# A minibinder against an SCPU domain

The starting design was a 73-residue minibinder that laid its second strand along a strand of the target, an SCPU domain-containing protein from an Acidobacteriota bacterium. All structures and outcomes here come from prediction rather than measurement, and real binding may differ.

Target: MRIRITAITLTQLIAAPIFAAVSTANLNVTASVGASCTITTLPVAFGAYDPVGSNLSAPLNGTGTVTVSCTRGAAATVDLGNGSNFGSASRRMSSGGDFLGYALYKDSARTQVWGSGMAGGSTTSYFALTKGATALTVYGAVPQAQDVGVGSYSDSIVANINY

Starting design: MRVVIEKPDSLWDEFIEILKEIYEEYPDLLAQHDDAGVVMRREGGRVRLVVTPPDTREFREMLREMLRRFRRL

Folding the sequences together gives this model.
């Protein structure tokens, strides 16, 4: 008399309840923004200088533009150099070894020379309330009654924005 | 609109401090505008400040507060 007892153990897969565990840490993320400025120019073009006619007793006035923009909140100064032909304590335009003196001013009354402080005149201060471009007028004058020859007179001025 | 303020040159540092205060207090407003620069000149013992603001209500309110602080100098 053969008795076969087969015990089958049914292993139940019990789905464990899902626990939401959260572990947190802070990741520091940093950046910096430095001051950055740009400068562009439009020329001072005086036109015709007539030292024996209209400019015998009156200066020849002209204007140009320095346009600046900076990172918001930047403080800067704008200076104008003496030019490539500076001499006799004056900015000068040249034509073939002849020189025509001129001046550049910060104001429309032409009383405050725009310069570098180190090379004469004074700078213009700028504060960027916004990142927008600001046009600064350059007021120029060619003094009256200069004895100069026929020619085309020119000079090159460096405009700097210091920040 | 163009606003011009003139004060004695001895007040230069106070001018800069007020501009920095305004910059710190109005960051969202100032970020929305591209056309409001400040030009300061030191000439003949005076400081001349020029502002060319946009003509919006919010910017005019900030400018009034800025001018109020400058006038107390």
């Amino acid at each position: 008399m053969r008795i076969r007892i087969t015990a089958i153990t049914l292993t139940q897969l019990i789905a464990a309840p899902i626990f939401a565990a959260v572990s947190t840490a802070n990741l520091n993320v940093t950046a910096s923004v430095g001051a950055s400025c740009t400068i562009t120019t439009l020329p001072v073009a005086f036109g015709a200088y007539d030292p024996v006619g209209s400019n015998l007793s009156a200066p020849l006035n002209g204007t140009g533009t320095v346009t600046v923009s900076c990172t918001r909140g930047a403080a800067a100064t704008v200076d104008l150099g003496n030019g490539s032909n500076f001499g006799s304590a004056s900015r000068r335009m040249s034509s073939g070894g002849d020189f025509l003196g001129y001046a550049l001013y910060k104001d429309s009354a032409r009383t405050q020379v725009w310069g570098s402080g180190m090379a004469g005149g004074s700078t213009t201060s700028y504060f960027a309330l916004t990142k927008g471009a600001t046009a600064l007028t350059v007021y120029g004058a060619v003094p009256q009654a200069q004895d100069v020859g026929v020619g085309s007179y020119s000079d090159s001025i460096v405009a700097n924005i210091n920040y | 609109m163009r606003v011009v303020i003139e004060k004695p040159d001895s007040l230069w540092d106070e001018f800069i401090e007020i501009l920095k205060e305004i910059y710190e207090e109005y960051p969202d407003l100032l970020a929305q505008h591209d056309d409001a620069g400040v030009v300061m000149r030191r000439e003949g013992g005076r400081v001349r400040l020029v502002v060319t603001p946009p003509d919006t209500r919010e910017f005019r309110e900030m400018l009034r507060e800025m001018l109020r602080r400058f006038r107390r100098l």

The binder's Val38 and Met40 paired through their backbones with the target's Phe127 and Ser125. Its first helix covered the target's Ser125, Phe127, Leu129, Arg72 and Gly73, and the following loop met Thr130 through Gly132. Farther along the binder's strand, Arg41 and Glu43 reached the target's Lys106 and Gln112.

## The paired strand and the helix beside it

Step 1 combined Met40Thr and Glu43Leu. Should these be adopted, the target is expected to be held far more weakly. Met40 had rested against the target's Ser125, and Glu43 against Gln112, but the variant could not be placed reliably. Neither change could be blamed individually.

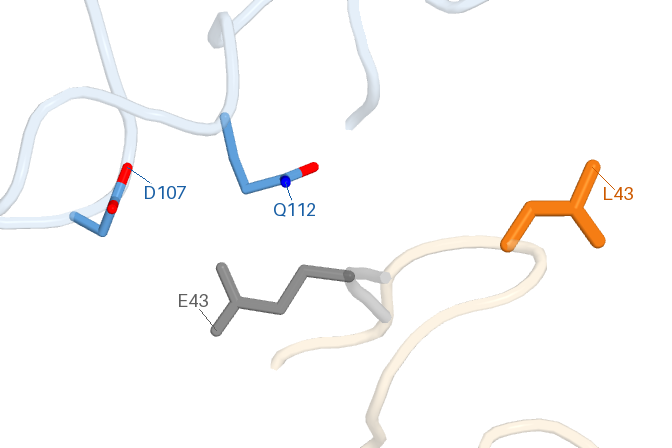
Glu43Leu near the target's Asp107 and Gln112, overlaid on the earlier pose, with the old side chain gray, the new one orange and target residues blue. In every panel, a dashed line is a polar contact in that particular model; the text follows the consensus of the predictions, so the two can differ.

Step 2, Leu19Asn with Ala36Leu, probably left the binder binding much less tightly. Leu19 had lain against the target's Phe127, and Ala36's backbone had bonded to Thr130. No dependable pose emerged. A polar group beside the aromatic ring, or extra bulk in the loop, could have been responsible.

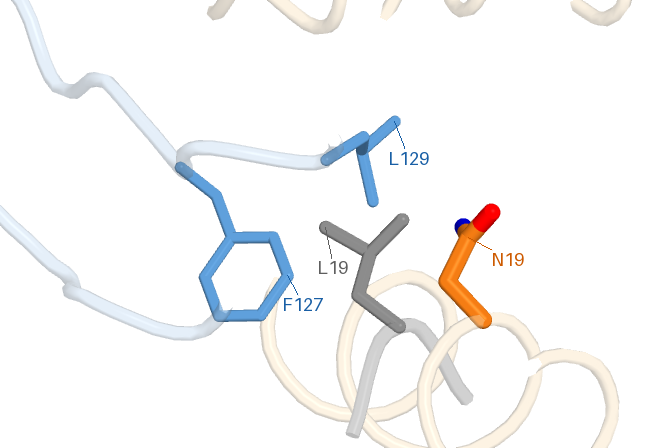
Leu19Asn with the target's Phe127 and Leu129.

Step 3, Lys20Arg with Tyr23Glu, was likely an improvement. Where lysine had only grazed the target's Phe127, Arg20 leaned on it and hydrogen-bonded to Gly73's backbone. Glu23 kept tyrosine's packing but traded a hydrogen bond to the target's Arg72 backbone for a salt bridge with its positive side chain. The binder's Glu43 also gained a salt bridge with Lys106. Both changes were kept, sharing the credit.

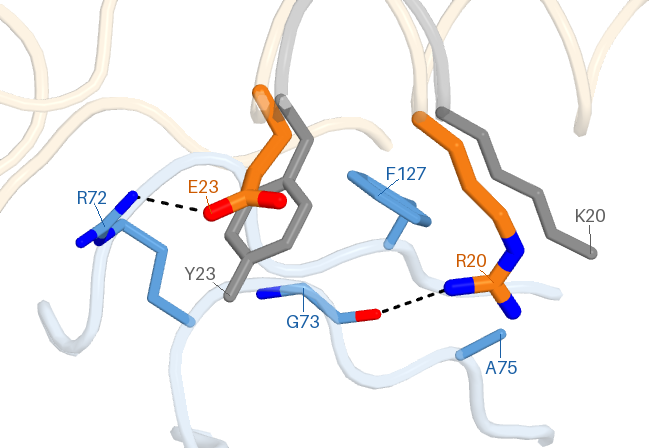
Tyr23Glu and Lys20Arg with the target's Arg72, Gly73, Ala75 and Phe127.

In step 4, Arg20Met and Asp35Gln basically pushed predicted binding far downward. The binder's placement became uncertain. Methionine could not supply arginine's hydrogen bond to the target's Gly73, but Asp35, lightly touching the target's loop, might also have shaped the binder's own.

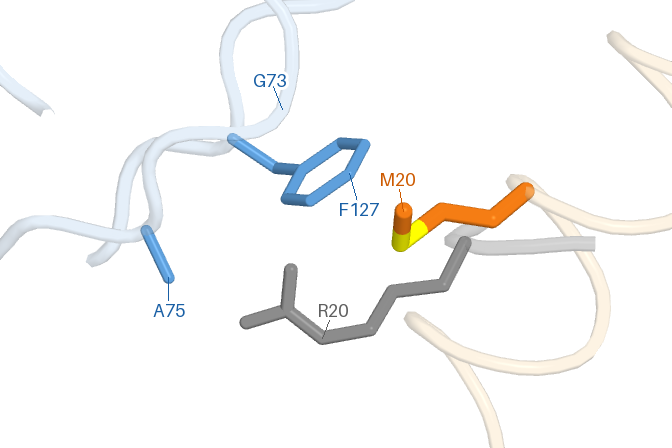
Arg20Met with the target's Gly73, Ala75 and Phe127.

## The helix end and the loop

Step 5 tried Pro27Ser. Should it be adopted, the model has the target held more tightly. Both residues only brushed the target's Arg72. Elsewhere, the binder's Asp35 gained a backbone hydrogen bond to Thr130, while Leu30 lost contact with Thr130 and Glu43 lost its salt bridge. Removing proline's rigid ring may have let the helix end resettle. The change was kept.

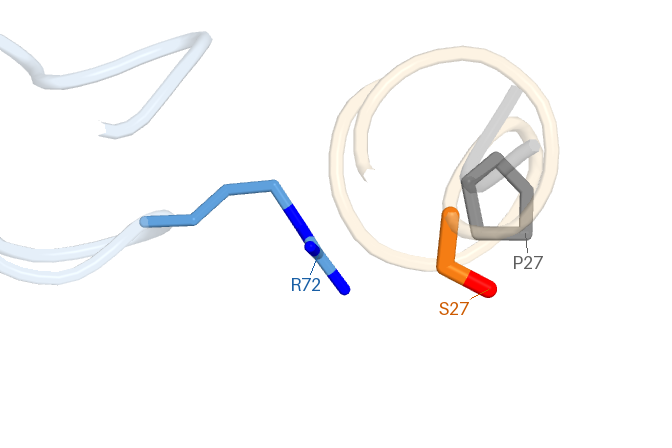
Pro27Ser beside the target's Arg72.

Step 6, His33Val, probably left the binder binding less tightly. Both residues scarcely reached the target's Thr130, so contacts did not explain the loss. Valine, branched next to the backbone, may have suited the loop's shape less well.

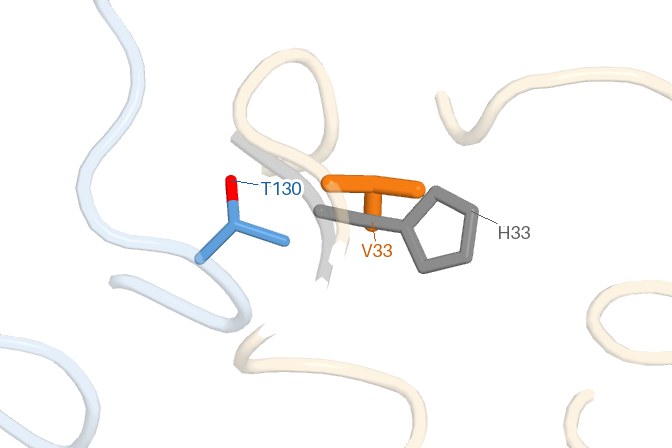
His33Val beside the target's Thr130.

## The strand and the patch around Leu129

Step 7, Met40Leu, was likely a wash. Leucine preserved the backbone pairing with the target's Ser125 but lost the side-chain packing there, while the binder's Leu30 regained Thr130. The pairing may have mattered more than the packing. Met40 stayed.

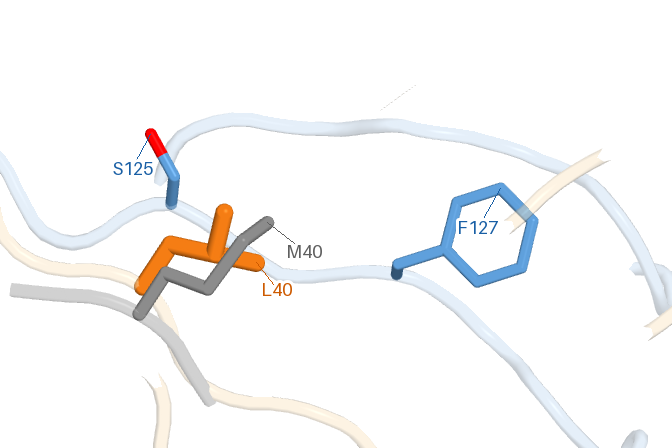
Met40Leu with the target's Ser125 and Phe127.

In step 8, Glu43Phe basically left predicted binding where it was. The ring still lay against the target's Gln112 but could not make glutamate's hydrogen bond, which therefore seemed dispensable. Glu43 stayed.

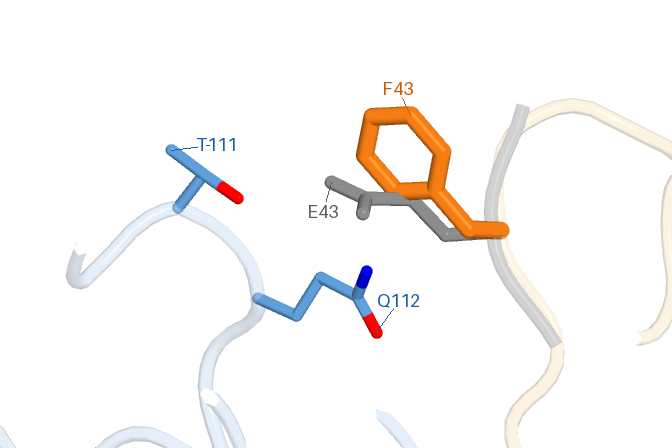
Glu43Phe with the target's Thr111 and Gln112.

Step 9 tried Leu30Gln. Should it be adopted, the predicted hold on the target will be far weaker. Glutamine still touched the target's Leu129 and added Thr130, and the binder's Arg20, Ser27 and Asp34 gained hydrogen bonds. A plausible cost was placing a polar amide against a hydrophobic leucine: more contacts need not mean better chemistry.

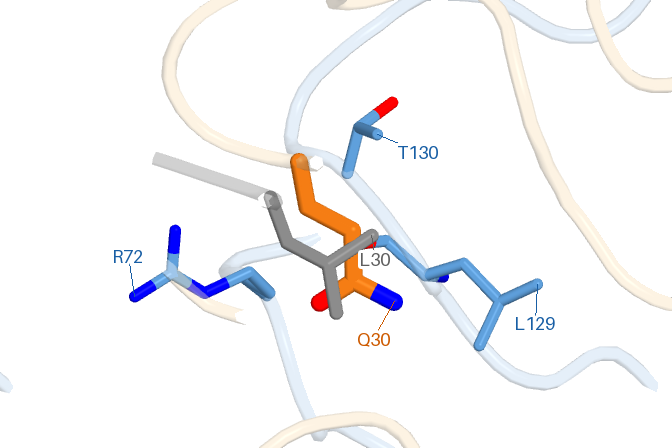
Leu30Gln with the target's Arg72, Leu129 and Thr130.

Step 10, Glu43His, probably left the binder binding more tightly. Like phenylalanine, histidine lay against the target's Gln112 without the hydrogen bond, and this time the binder's Met40 also reached Tyr126. A smaller, polar ring may have fitted this polar surface better, though the local contacts did not distinguish the two rings. His43 joined the best design so far.

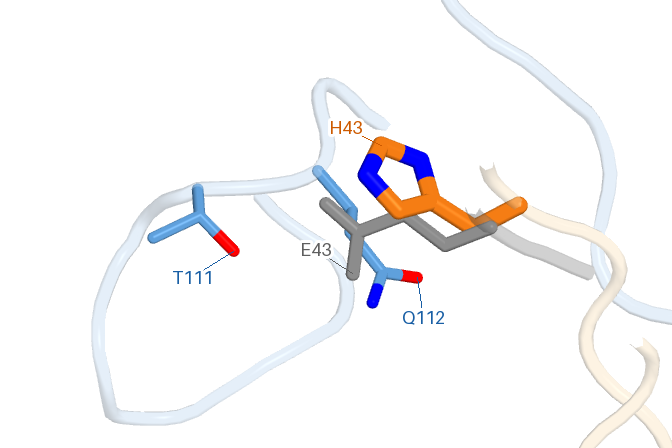
Glu43His with the target's Thr111 and Gln112.

## The target's polar loop and its surroundings

Step 11, Gly37Asn with Arg41Asn, was likely an improvement. Glycine had made only glancing contacts. Asn37 hydrogen-bonded to the target's Tyr126, Thr130 and Thr134 and to the backbone of Leu129, Thr130 and Gly132. An amide both donates and accepts hydrogen bonds, which suits such a polar niche. Asn41 bonded to the target's Lys106 and Gln112, where arginine had only rested against Lys106, like charge beside like.

The binder's Asp34 took up a backbone bond to Thr130 as Asp35 and Ala36 lost theirs, and Glu23 left Phe127. Both changes were kept, and their contributions could not be separated.

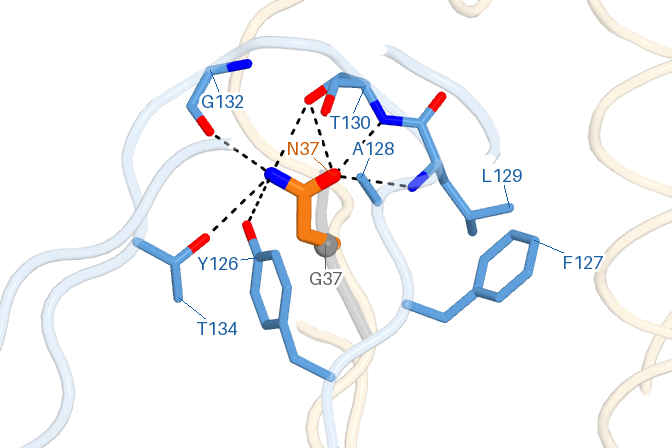
Gly37Asn with the target's Tyr126 through Thr130, Gly132 and Thr134.

In step 12, Asp34Asn basically moved predicted binding nowhere. The salt bridge with the target's Lys131 became a hydrogen bond, while contacts with Thr130 and Gly132 survived. A neutral polar partner apparently sufficed, but Asp34 stayed.

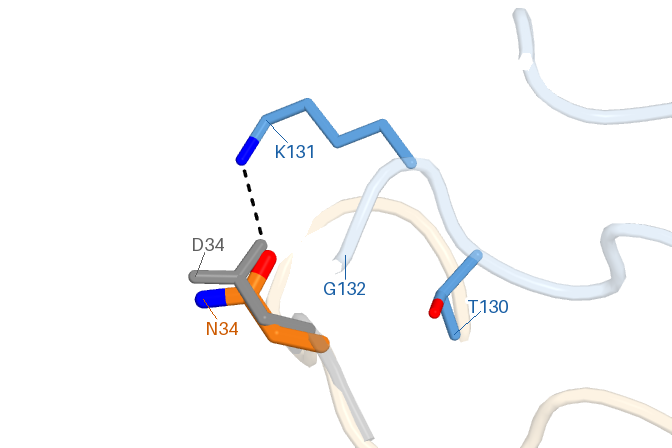
Asp34Asn with the target's Thr130, Lys131 and Gly132.

Step 13 tried Ala31Tyr. Should it be adopted, the target is predicted to be held more weakly. Tyrosine, like alanine, only skimmed the target's Arg72. The large ring found no new partner, and the contacts left the decline unexplained.

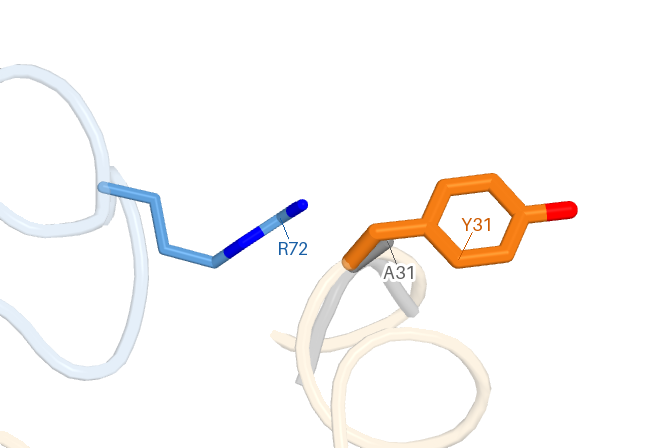
Ala31Tyr beside the target's Arg72.

## The helices, on and off the interface

Step 14, Leu19Ile with Phe59His, probably left the binder binding much less tightly. Ile19 still met the target's Phe127, and position 59, in the binder's second helix, had no lasting target contact either way. Contacts shifted elsewhere, with the binder's Met40 losing Tyr126 and Asn41 losing its bond to Gln112. This step alone could not separate the two changes.

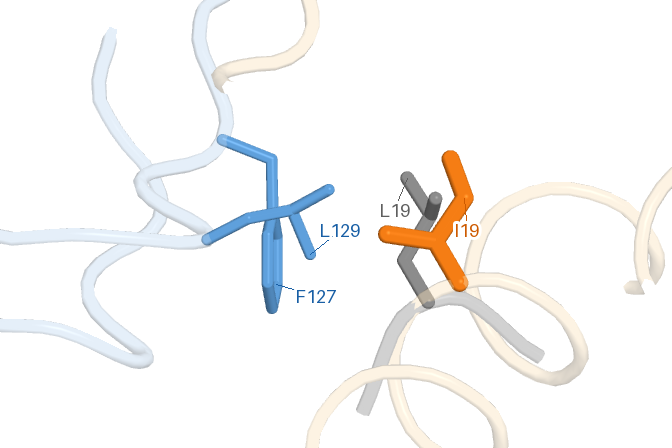
Leu19Ile with the target's Phe127 and Leu129.

Step 15, Glu17Gln with His33Val, was likely a major setback. Position 17 stayed clear of the target, and position 33 still only grazed Thr130. The binder's Glu23 regained Phe127 while Met40 lost Tyr126, hardly a full explanation. His33Val had fared worse alone in an earlier design, so it was a suspect, though Glu17Gln could have contributed.

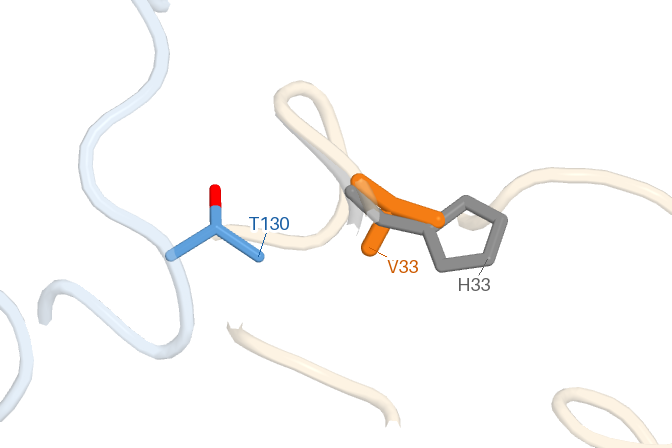
His33Val next to the target's Thr130.

In step 16, Leu30Phe basically left predicted binding level. Phenylalanine covered the target's Leu129 and Thr130 as leucine had. Set beside the glutamine result, this suggested that hydrophobic character mattered more here than exact shape. Leu30 stayed.

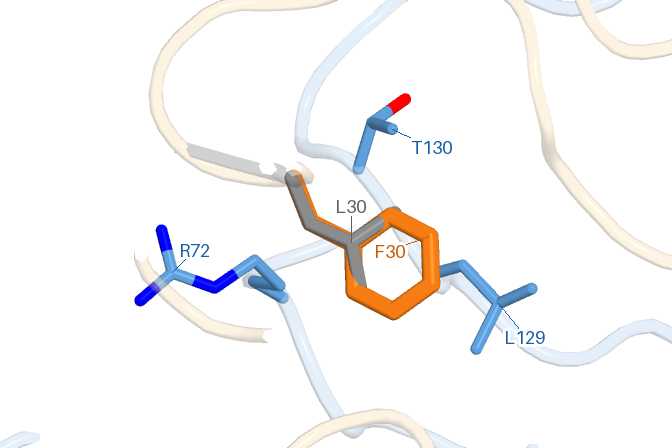
Leu30Phe with the target's Arg72, Leu129 and Thr130.

Step 17 tried Leu19Ile alone. Should it be adopted, the target is expected to be held about equally tightly. Isoleucine kept the contact with the target's Phe127, which the binder's Ile16 joined as Arg20 withdrew. Leu19 stayed. The loss in step 14 thus pointed to Phe59His, alone or in combination, perhaps through disturbing the binder's core.

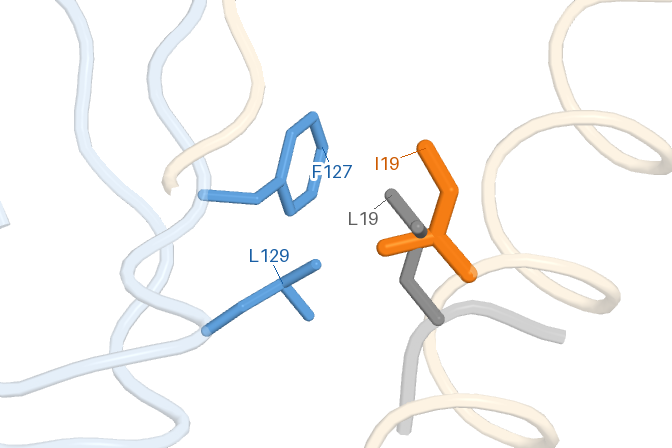
Leu19Ile beside the target's Phe127 and Leu129.

## The whole interface

The best design came from step 11 and was predicted to bind far better than the start. It carried Lys20Arg, Tyr23Glu, Pro27Ser, Gly37Asn, Arg41Asn and Glu43His.

Final design: MRVVIEKPDSLWDEFIEILREIEEEYSDLLAQHDDANVVMNRHGGRVRLVVTPPDTREFREMLREMLRRFRRL

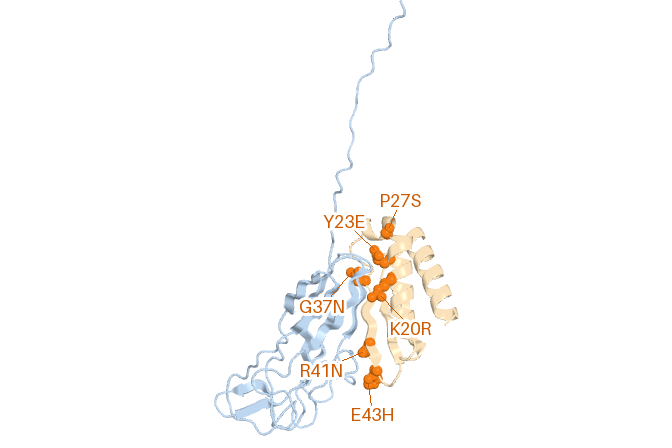
The final complex, with the target pale blue, the binder pale orange and side chains that differ from the start as orange spheres.

The predictions favored a binder strand paired through Val38 and Met40 with the target's Phe127 and Ser125, flanked by hydrophobic cover: leucine or isoleucine at binder position 19 for Phe127, and leucine or phenylalanine at 30 for Leu129.

Around that center, they favored matched polar side chains. The binder's Arg20 and Glu23, adopted together, met Phe127 and Arg72 respectively. Its Asn37 and Asn41, also adopted together, bonded to the Thr130 loop and to Lys106 and Gln112. Aspartate or asparagine at 34 suited the target's Lys131, histidine at 43 suited Gln112, and serine did better than proline at 27.

The predictions argued against glutamine at binder position 30, tyrosine at 31, valine at 33 and probably histidine at 59. The last three made little or no contact with the target, suggesting that a binder here must also preserve the shape that presents its interface.